The target is leucyl-tRNA synthetase.

Target sequence: MSRQPSSETRALVLGRDEHRCQLCETYLRPGQWPGVSIHHRLLRSQGAGCAELHEASNLVSLCGTGTTGCHGWVHSHIERAKALGYLIPATDPRPPHEAPVYTSRHGWQLLDTDGQATPCPPPDRQPRRIPDPKEG

Starting minibinder sequence: MSLKEKVEKLLKEASEKKLSPSEVHERNPEIFKEIADEVAKDLKKYGLTEEEVKALKSPSEDIMVILAMIKPAIVLNQ

Predicted structure:
Amino acid sequence: MSRQPSSETRALVLGRDEHRCQLCETYLRPGQWPGVSIHHRLLRSQGAGCAELHEASNLVSLCGTGTTGCHGWVHSHIERAKALGYLIPATDPRPPHEAPVYTSRHGWQLLDTDGQATPCPPPDRQPRRIPDPKEG
Amino acid sequence: MSLKEKVEKLLKEASEKKLSPSEVHERNPEIFKEIADEVAKDLKKYGLTEEEVKALKSPSEDIMVILAMIKPAIVLNQ
Repeated sequence: MSRQPSSETRALVLGRDEHRCQLCETYLRPGQWPGVSIHHRLLRSQGAGCAELHEASNLVSLCGTGTTGCHGWVHSHIERAKALGYLIPATDPRPPHEAPVYTSRHGWQLLDTDGQATPCPPPDRQPRRIPDPKEG
Repeated sequence: MSLKEKVEKLLKEASEKKLSPSEVHERNPEIFKEIADEVAKDLKKYGLTEEEVKALKSPSEDIMVILAMIKPAIVLNQ
């Protein structure tokens, strides 16, 4: 299975996301810093061979690269990213289209497989506090 | 304005006018300073370093990324 979604799927996701980072709302311009990432909420290592891996419901536009921008933030702040729906834990039985994601412009949404986003209530659980950078 | 309203104002302006980080800062230097000063009072709450907060006070490519880290912290503490 491809490591990246198709160019058609990337365009669908960017269009759904209004060509903006969903956390900081920065307009996304390819080739300009901090960059453009189409982020997988359910990671490839957790869902290898899963049909949803490259579906629009699992993909979110973020600025930056693997270590920079909001994309870098998601990967360096795992518990906060999970609380906001940008990472789906391996133990979560929900498919991506049933897992809410917080967006800065539109609040909490569900993302379907057809490239649509619909408002949804905040998750029942209270947001977690920001954890210390070093544990234990 | 509250910290949340200041951050939202900057994010909305940058998004609607498709501004670069330098352009957003150039248009709003006082608001960036106010945000930086307020966040500096409790860096751990926002998951930011002193260097990142200081960077909000000058036009740089990092300011939108740093600004973006503030809003999720506000949402998660509600």

All structures and binding changes described here are computed predictions, unconfirmed by experiment.

## Variant 1

Problem: The starting binder is the first incumbent, or best design so far. How does K44G/Y46E compare?

Solution: It is a far poorer predicted binder. In the incumbent, loop residue Lys44 makes no consistent target contact and Tyr46 only grazes target Arg80. The variant cannot be placed reliably, and these sparse contacts do not explain why.

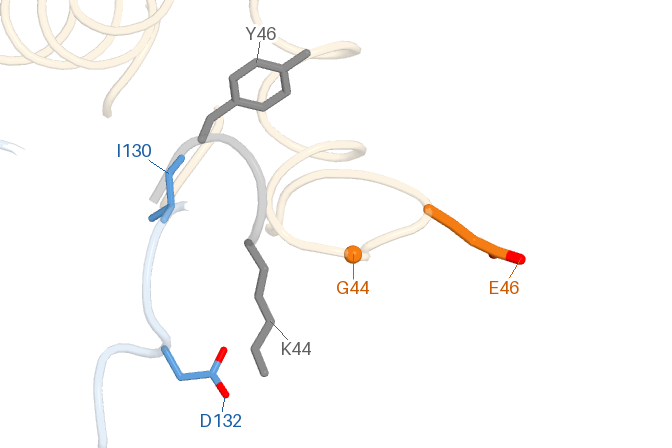
K44G/Y46E overlaid on the incumbent's pose near target Ile130 and Asp132, with old side chains gray, new ones orange and target residues blue. Here and below, any dashes link polar atoms that lie close in one sampled model; the discussion ignores those that don't recur across predictions.

## Variant 2

Problem: What does K44M/P72S do?

Solution: Predicted binding is greatly reduced, and no reliable pose emerges. Binder Pro72, in helix 5, originally rests against target Leu84. Polar serine may suit that hydrophobic spot poorly, although K44M could also be responsible.

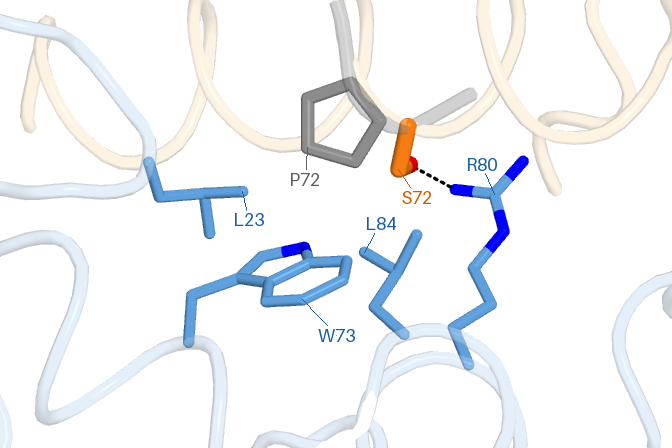
P72S with target Leu23, Trp73, Arg80 and Leu84.

## Variant 3

Problem: How does A73W, in helix 5, fare?

Solution: The calculation disfavors it. Binder Ala73 just brushes target Arg80, whereas tryptophan meets target Ile130 in a shifted pose. Binder Glu52 gains a salt bridge to target Arg80 and binder Met69 reaches target Leu84, but binder Val75 leaves target Tyr102. The rearrangement apparently costs more than it returns.

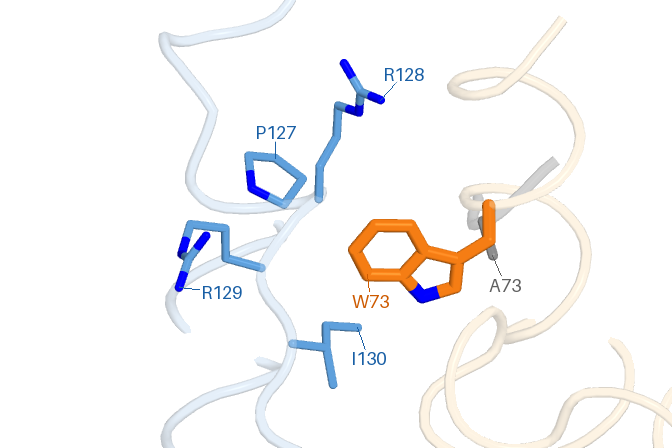
A73W with target Pro127, Arg128, Arg129 and Ile130, the old binder overlaid on the new pose.

## Variant 4

Problem: What follows from K18E/M69K?

Solution: The variant is predicted to bind more weakly. Binder Lys18, in a loop, lies against target Tyr27 and makes a backbone hydrogen bond to target Arg29; glutamate trades both for a salt bridge to that arginine. Binder Lys69 still meets target Trp73, but brings charge to a hydrophobic contact. Binder Ser15 also loses its hold on target Glu25.

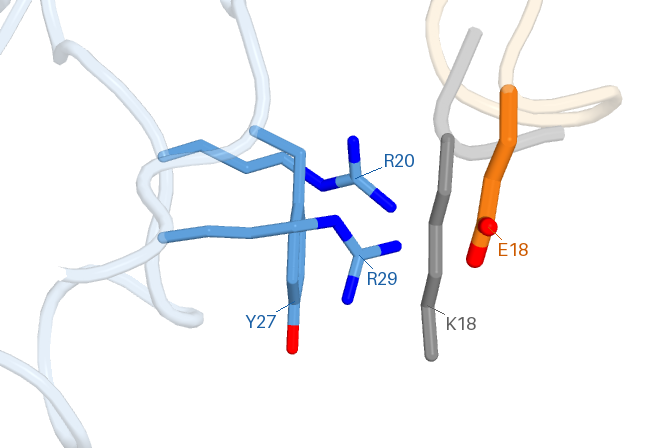
K18E with target Arg20, Tyr27 and Arg29.

## Variant 5

Problem: How does S15K/Y46F affect the complex?

Solution: It is predicted to destabilize the complex severely, leaving no dependable pose. Binder Ser15, in helix 1, hydrogen-bonds to target Arg20 and the backbone of target Glu25. A long lysine probably cannot reproduce that close network, though Y46F may contribute.

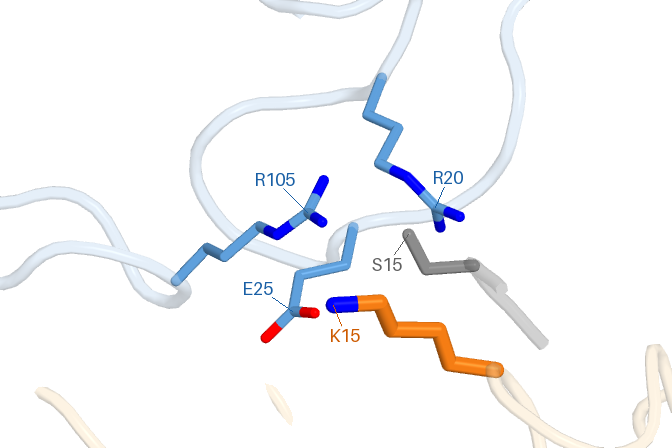
S15K with target Arg20, Glu25 and Arg105.

## Variant 6

Problem: What is the effect of A73I?

Solution: Predicted binding is reduced. Isoleucine presses against target Arg80, which alanine hardly reaches, so the contacts do not explain the loss. Together with A73W, this suggests that binder position 73 prefers a small side chain.

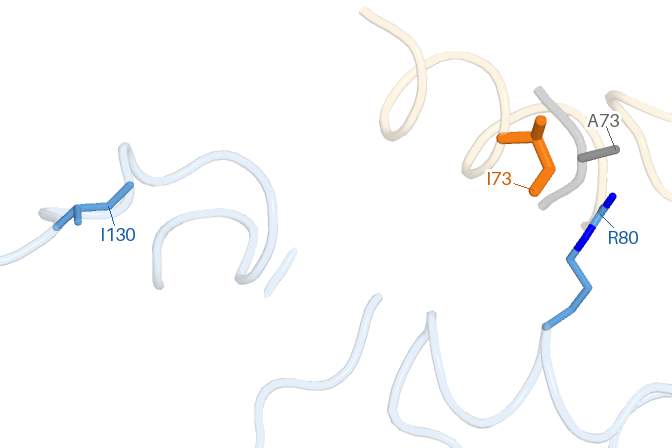
A73I with target Arg80 and Ile130.

## Variant 7

Problem: Where does E61L/M64I stand against the incumbent?

Solution: It is strongly disfavored by the calculation, and its placement is uncertain. In the incumbent, loop residue Glu61 leans on target Trp33, while Met64 skims target Cys24 and Thr26. Losing the polar loop residue or putting a beta-branched side chain in helix 5 could each matter.

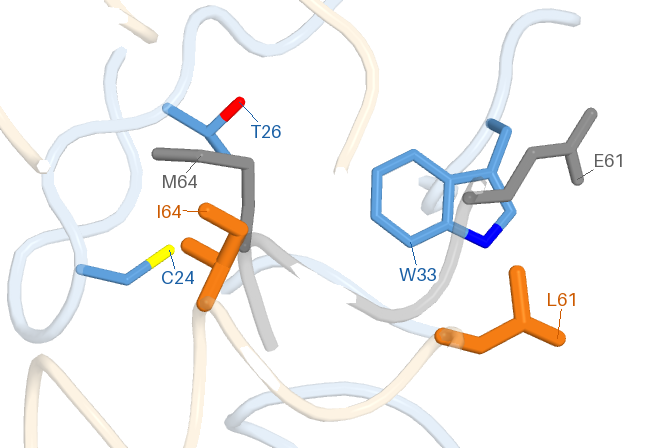
E61L/M64I with target Cys24, Thr26 and Trp33.

## Variant 8

Problem: What happens with K18M/M69K?

Solution: This is a poorer predicted binder. Binder Met18 stays against target Tyr27 but lacks the hydrogen bond to target Arg29, while binder Lys69 remains on target Trp73. As in variant 4, binder Ser15 lets go of target Glu25. The shared M69K is a plausible cause, but both variants also remove binder Lys18.

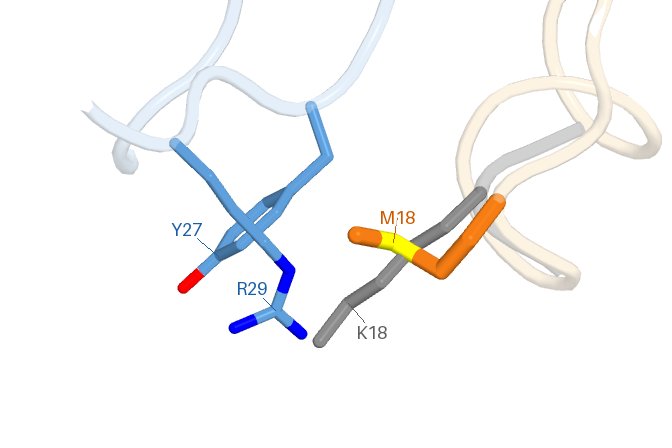
K18M with target Tyr27 and Arg29, the old binder overlaid on the new pose.

## Variant 9

Problem: How does the calculation treat L11F, in helix 1?

Solution: The mutation is predicted to destabilize the complex. Binder Leu11 fits against target Cys24 and Glu25. The larger, rigid ring may not fit there, although no trustworthy pose is available to check.

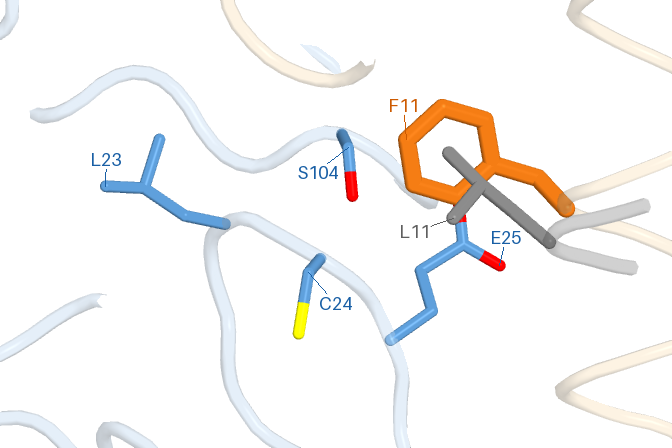
L11F with target Leu23, Cys24, Glu25 and Ser104.

## Variant 10

Problem: What does A68G do in helix 5?

Solution: Predicted binding is greatly improved, and this variant becomes the incumbent. Binder Ala68 bears on target Cys24, whereas glycine only grazes it and target Leu23. Binder Val75 gains contact with target Trp108, while binder Leu11 loses target Cys24. Glycine usually costs helix stability, but removing the methyl group may let this helix settle better against the target.

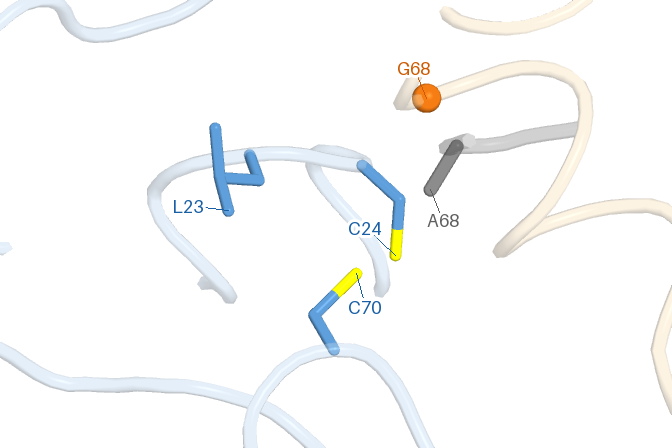
A68G with target Leu23, Cys24 and Cys70.

## Variant 11

Problem: With A68G in place, how does T49D fare?

Solution: Weaker binding is predicted. Neither side chain at this binder loop position consistently touches the target. Binder Met64 gains contact with target Cys24, but binder Glu61 loses the hydrogen bond it now makes to target Trp33 in the incumbent. The effect is presumably indirect.

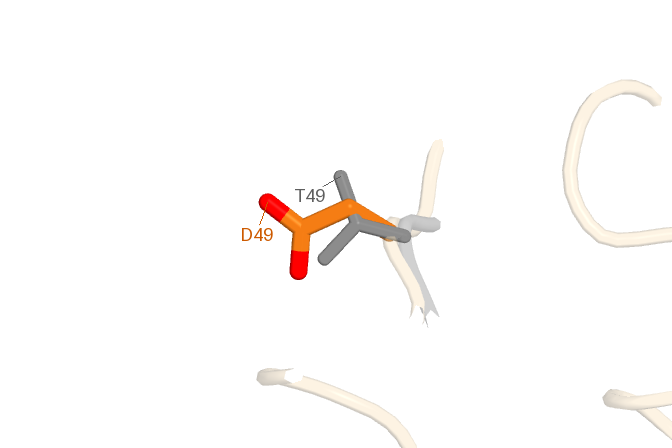
T49D, with no target residue near enough to draw.

## Variant 12

Problem: What results from E26K/E61Q?

Solution: The pair gives a better predicted binder and is carried forward. Binder position 26, in helix 2, has no lasting target contact before or after. Binder Gln61 stays against target Trp33, here without glutamate's hydrogen bond. The contacts do not explain the gain; the binder's more positive net charge might contribute.

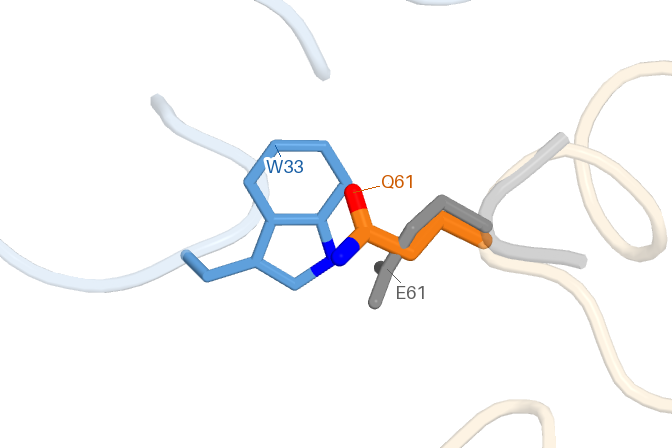
E61Q with target Trp33.

## Variant 13

Problem: How does V65P compare with the new incumbent?

Solution: It is predicted to bind much more weakly. Binder Val65 covers target Gly69 and Cys70, while proline touches target Cys63 and Gly69. Proline lacks a backbone amide hydrogen and may distort helix 5 where it meets the target.

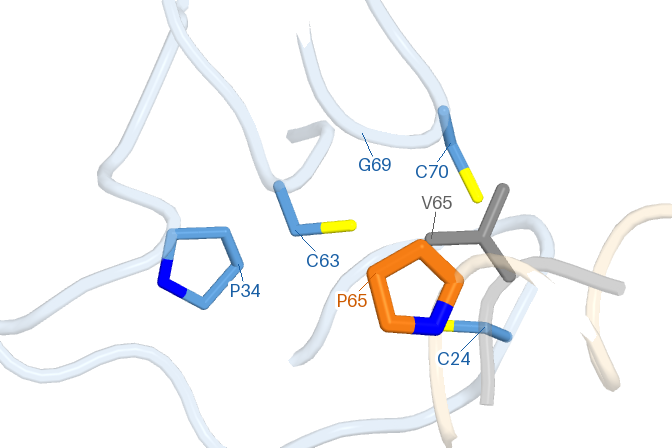
V65P with target Cys63, Gly69 and Cys70.

## Variant 14

Problem: What is the outcome of M64L/P72A?

Solution: The calculation favors it, making it the incumbent. Binder Leu64 sits against target Cys24, which methionine only skimmed. Binder Ala72 keeps proline's contact with target Leu84 but not with target Tyr102. Binder Leu11 moves from target Glu25 to Cys24, and binder Met69 loses target Leu23. Closer packing at 64 or a more regular helix at 72 could account for the gain; neither is tested alone.

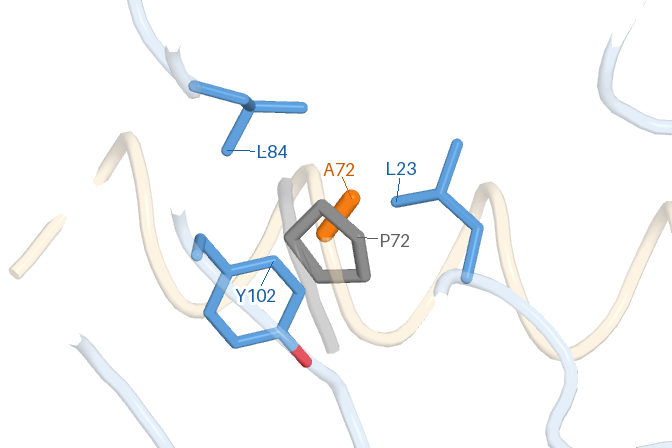
P72A with target Leu23, Leu84 and Tyr102.

## Variant 15

Problem: What do the helix 5 mutations V65I/K71R do?

Solution: Predicted binding is sharply reduced. Binder Lys71 forms a salt bridge with target Glu25 and hydrogen bonds with target Ser104; arginine exchanges these for a hydrogen bond to target Tyr102. Binder Ile65 adds target Cys63, and binder Tyr46 gains a backbone hydrogen bond to target Arg80. However, binder Ser15 loses its bond to target Glu25, and binder Leu64 leaves target Cys24. Either the broken polar network or the extra bulk at 65 may be responsible.

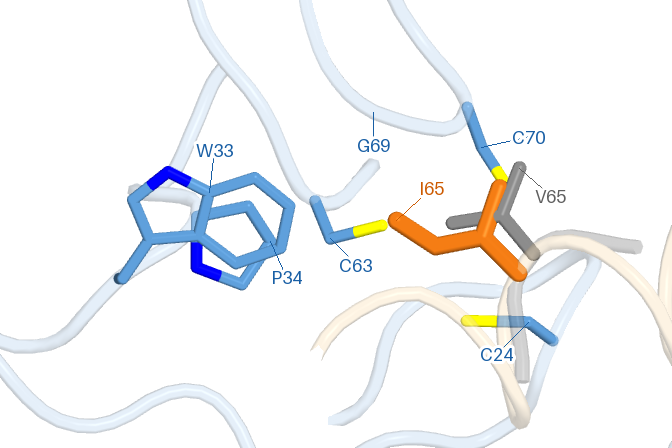
V65I with target Cys24, Cys63, Gly69 and Cys70.

## Variant 16

Problem: How does Q61E/V75I fare?

Solution: Predicted binding is essentially unchanged, so the incumbent stays. Binder Gln61 now both touches and hydrogen-bonds to target Trp33, as does glutamate. Binder Ile75, like valine, lies against target Tyr102 and Trp108. Both mutations seem tolerated, though opposing effects could cancel.

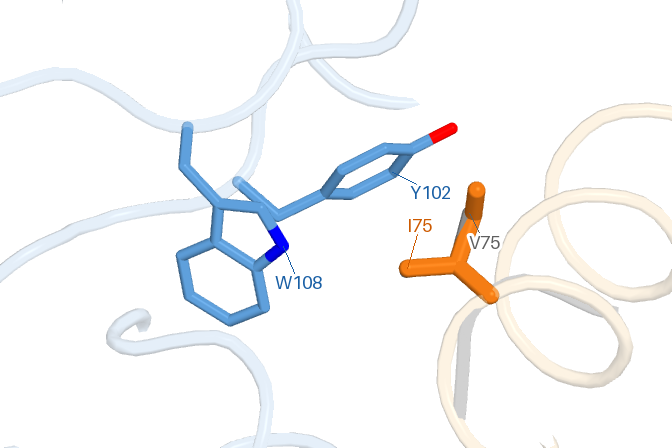
V75I with target Tyr102 and Trp108.

## Variant 17

Problem: What is the effect of V65F/A72L?

Solution: The pair is predicted to destabilize the complex greatly. Binder Phe65 adds target Trp73, binder Leu72 adds target Leu23, Trp73 and Tyr102, and binder Leu64 reaches target Thr26. Yet binder Leu11 and Ser15 lose target Cys24 and Glu25, respectively. Added bulk on helix 5 may lever helix 1 away.

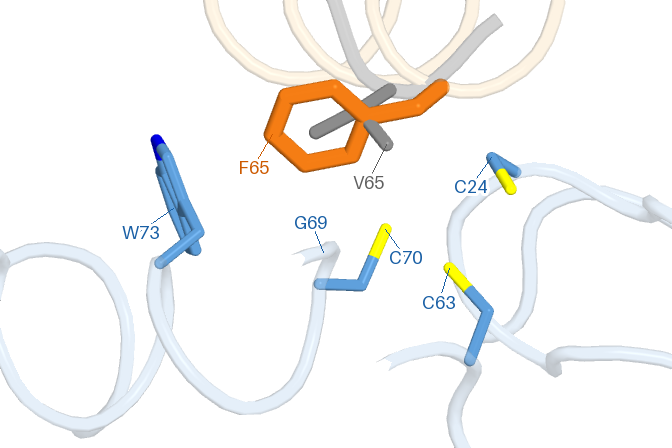
V65F with target Gly69, Cys70 and Trp73.

## The final design

The best design is variant 14, carrying E26K/E61Q/M64L/A68G/P72A. It is a far better predicted binder than the start, with a confidently modelled interface.

Final sequence: MSLKEKVEKLLKEASEKKLSPSEVHKRNPEIFKEIADEVAKDLKKYGLTEEEVKALKSPSQDILVILGMIKAAIVLNQ

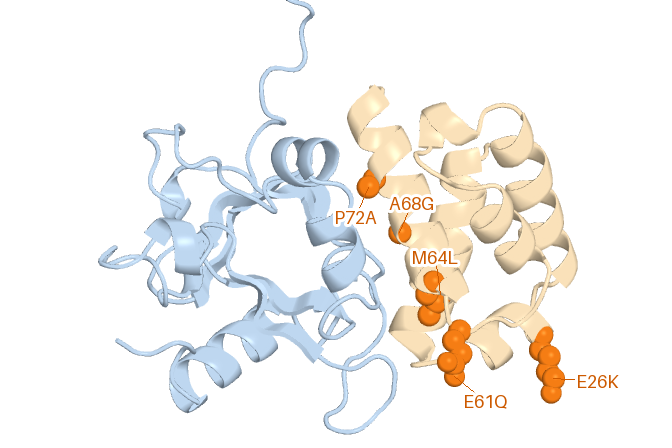
The final complex, with the target pale blue, the binder pale orange and side chains that differ from the start as orange spheres.

## What the predictions favor

Binder helix 5 carries most of the interface. The predictions favor hydrophobic side chains there: Leu64 on target Cys24, Val65 on target Gly69 and Cys70, Met69 on target Trp73, valine or isoleucine at 75 on target Tyr102 and Trp108, and Leu76 on target Arg80, Ala83 and Leu84. Between these they favor small residues, most clearly Gly68, with alanine at 72 and 73.

Polar contacts complete the favored arrangement: binder Ser15 bonds to target Arg20 and Glu25, binder Lys71 to target Glu25 and Ser104, and glutamine or glutamate at binder position 61 to target Trp33. Binder Leu11 and Lys18 add packing against target Cys24 and Tyr27, respectively.

In the binder, the predictions argue against proline at 65, phenylalanine at 11 and bulk at 73. On the less direct evidence of paired mutations, they also discourage enlarging 65 or 72, charging 69, or replacing Ser15, Lys18, Lys44, Tyr46 or Lys71.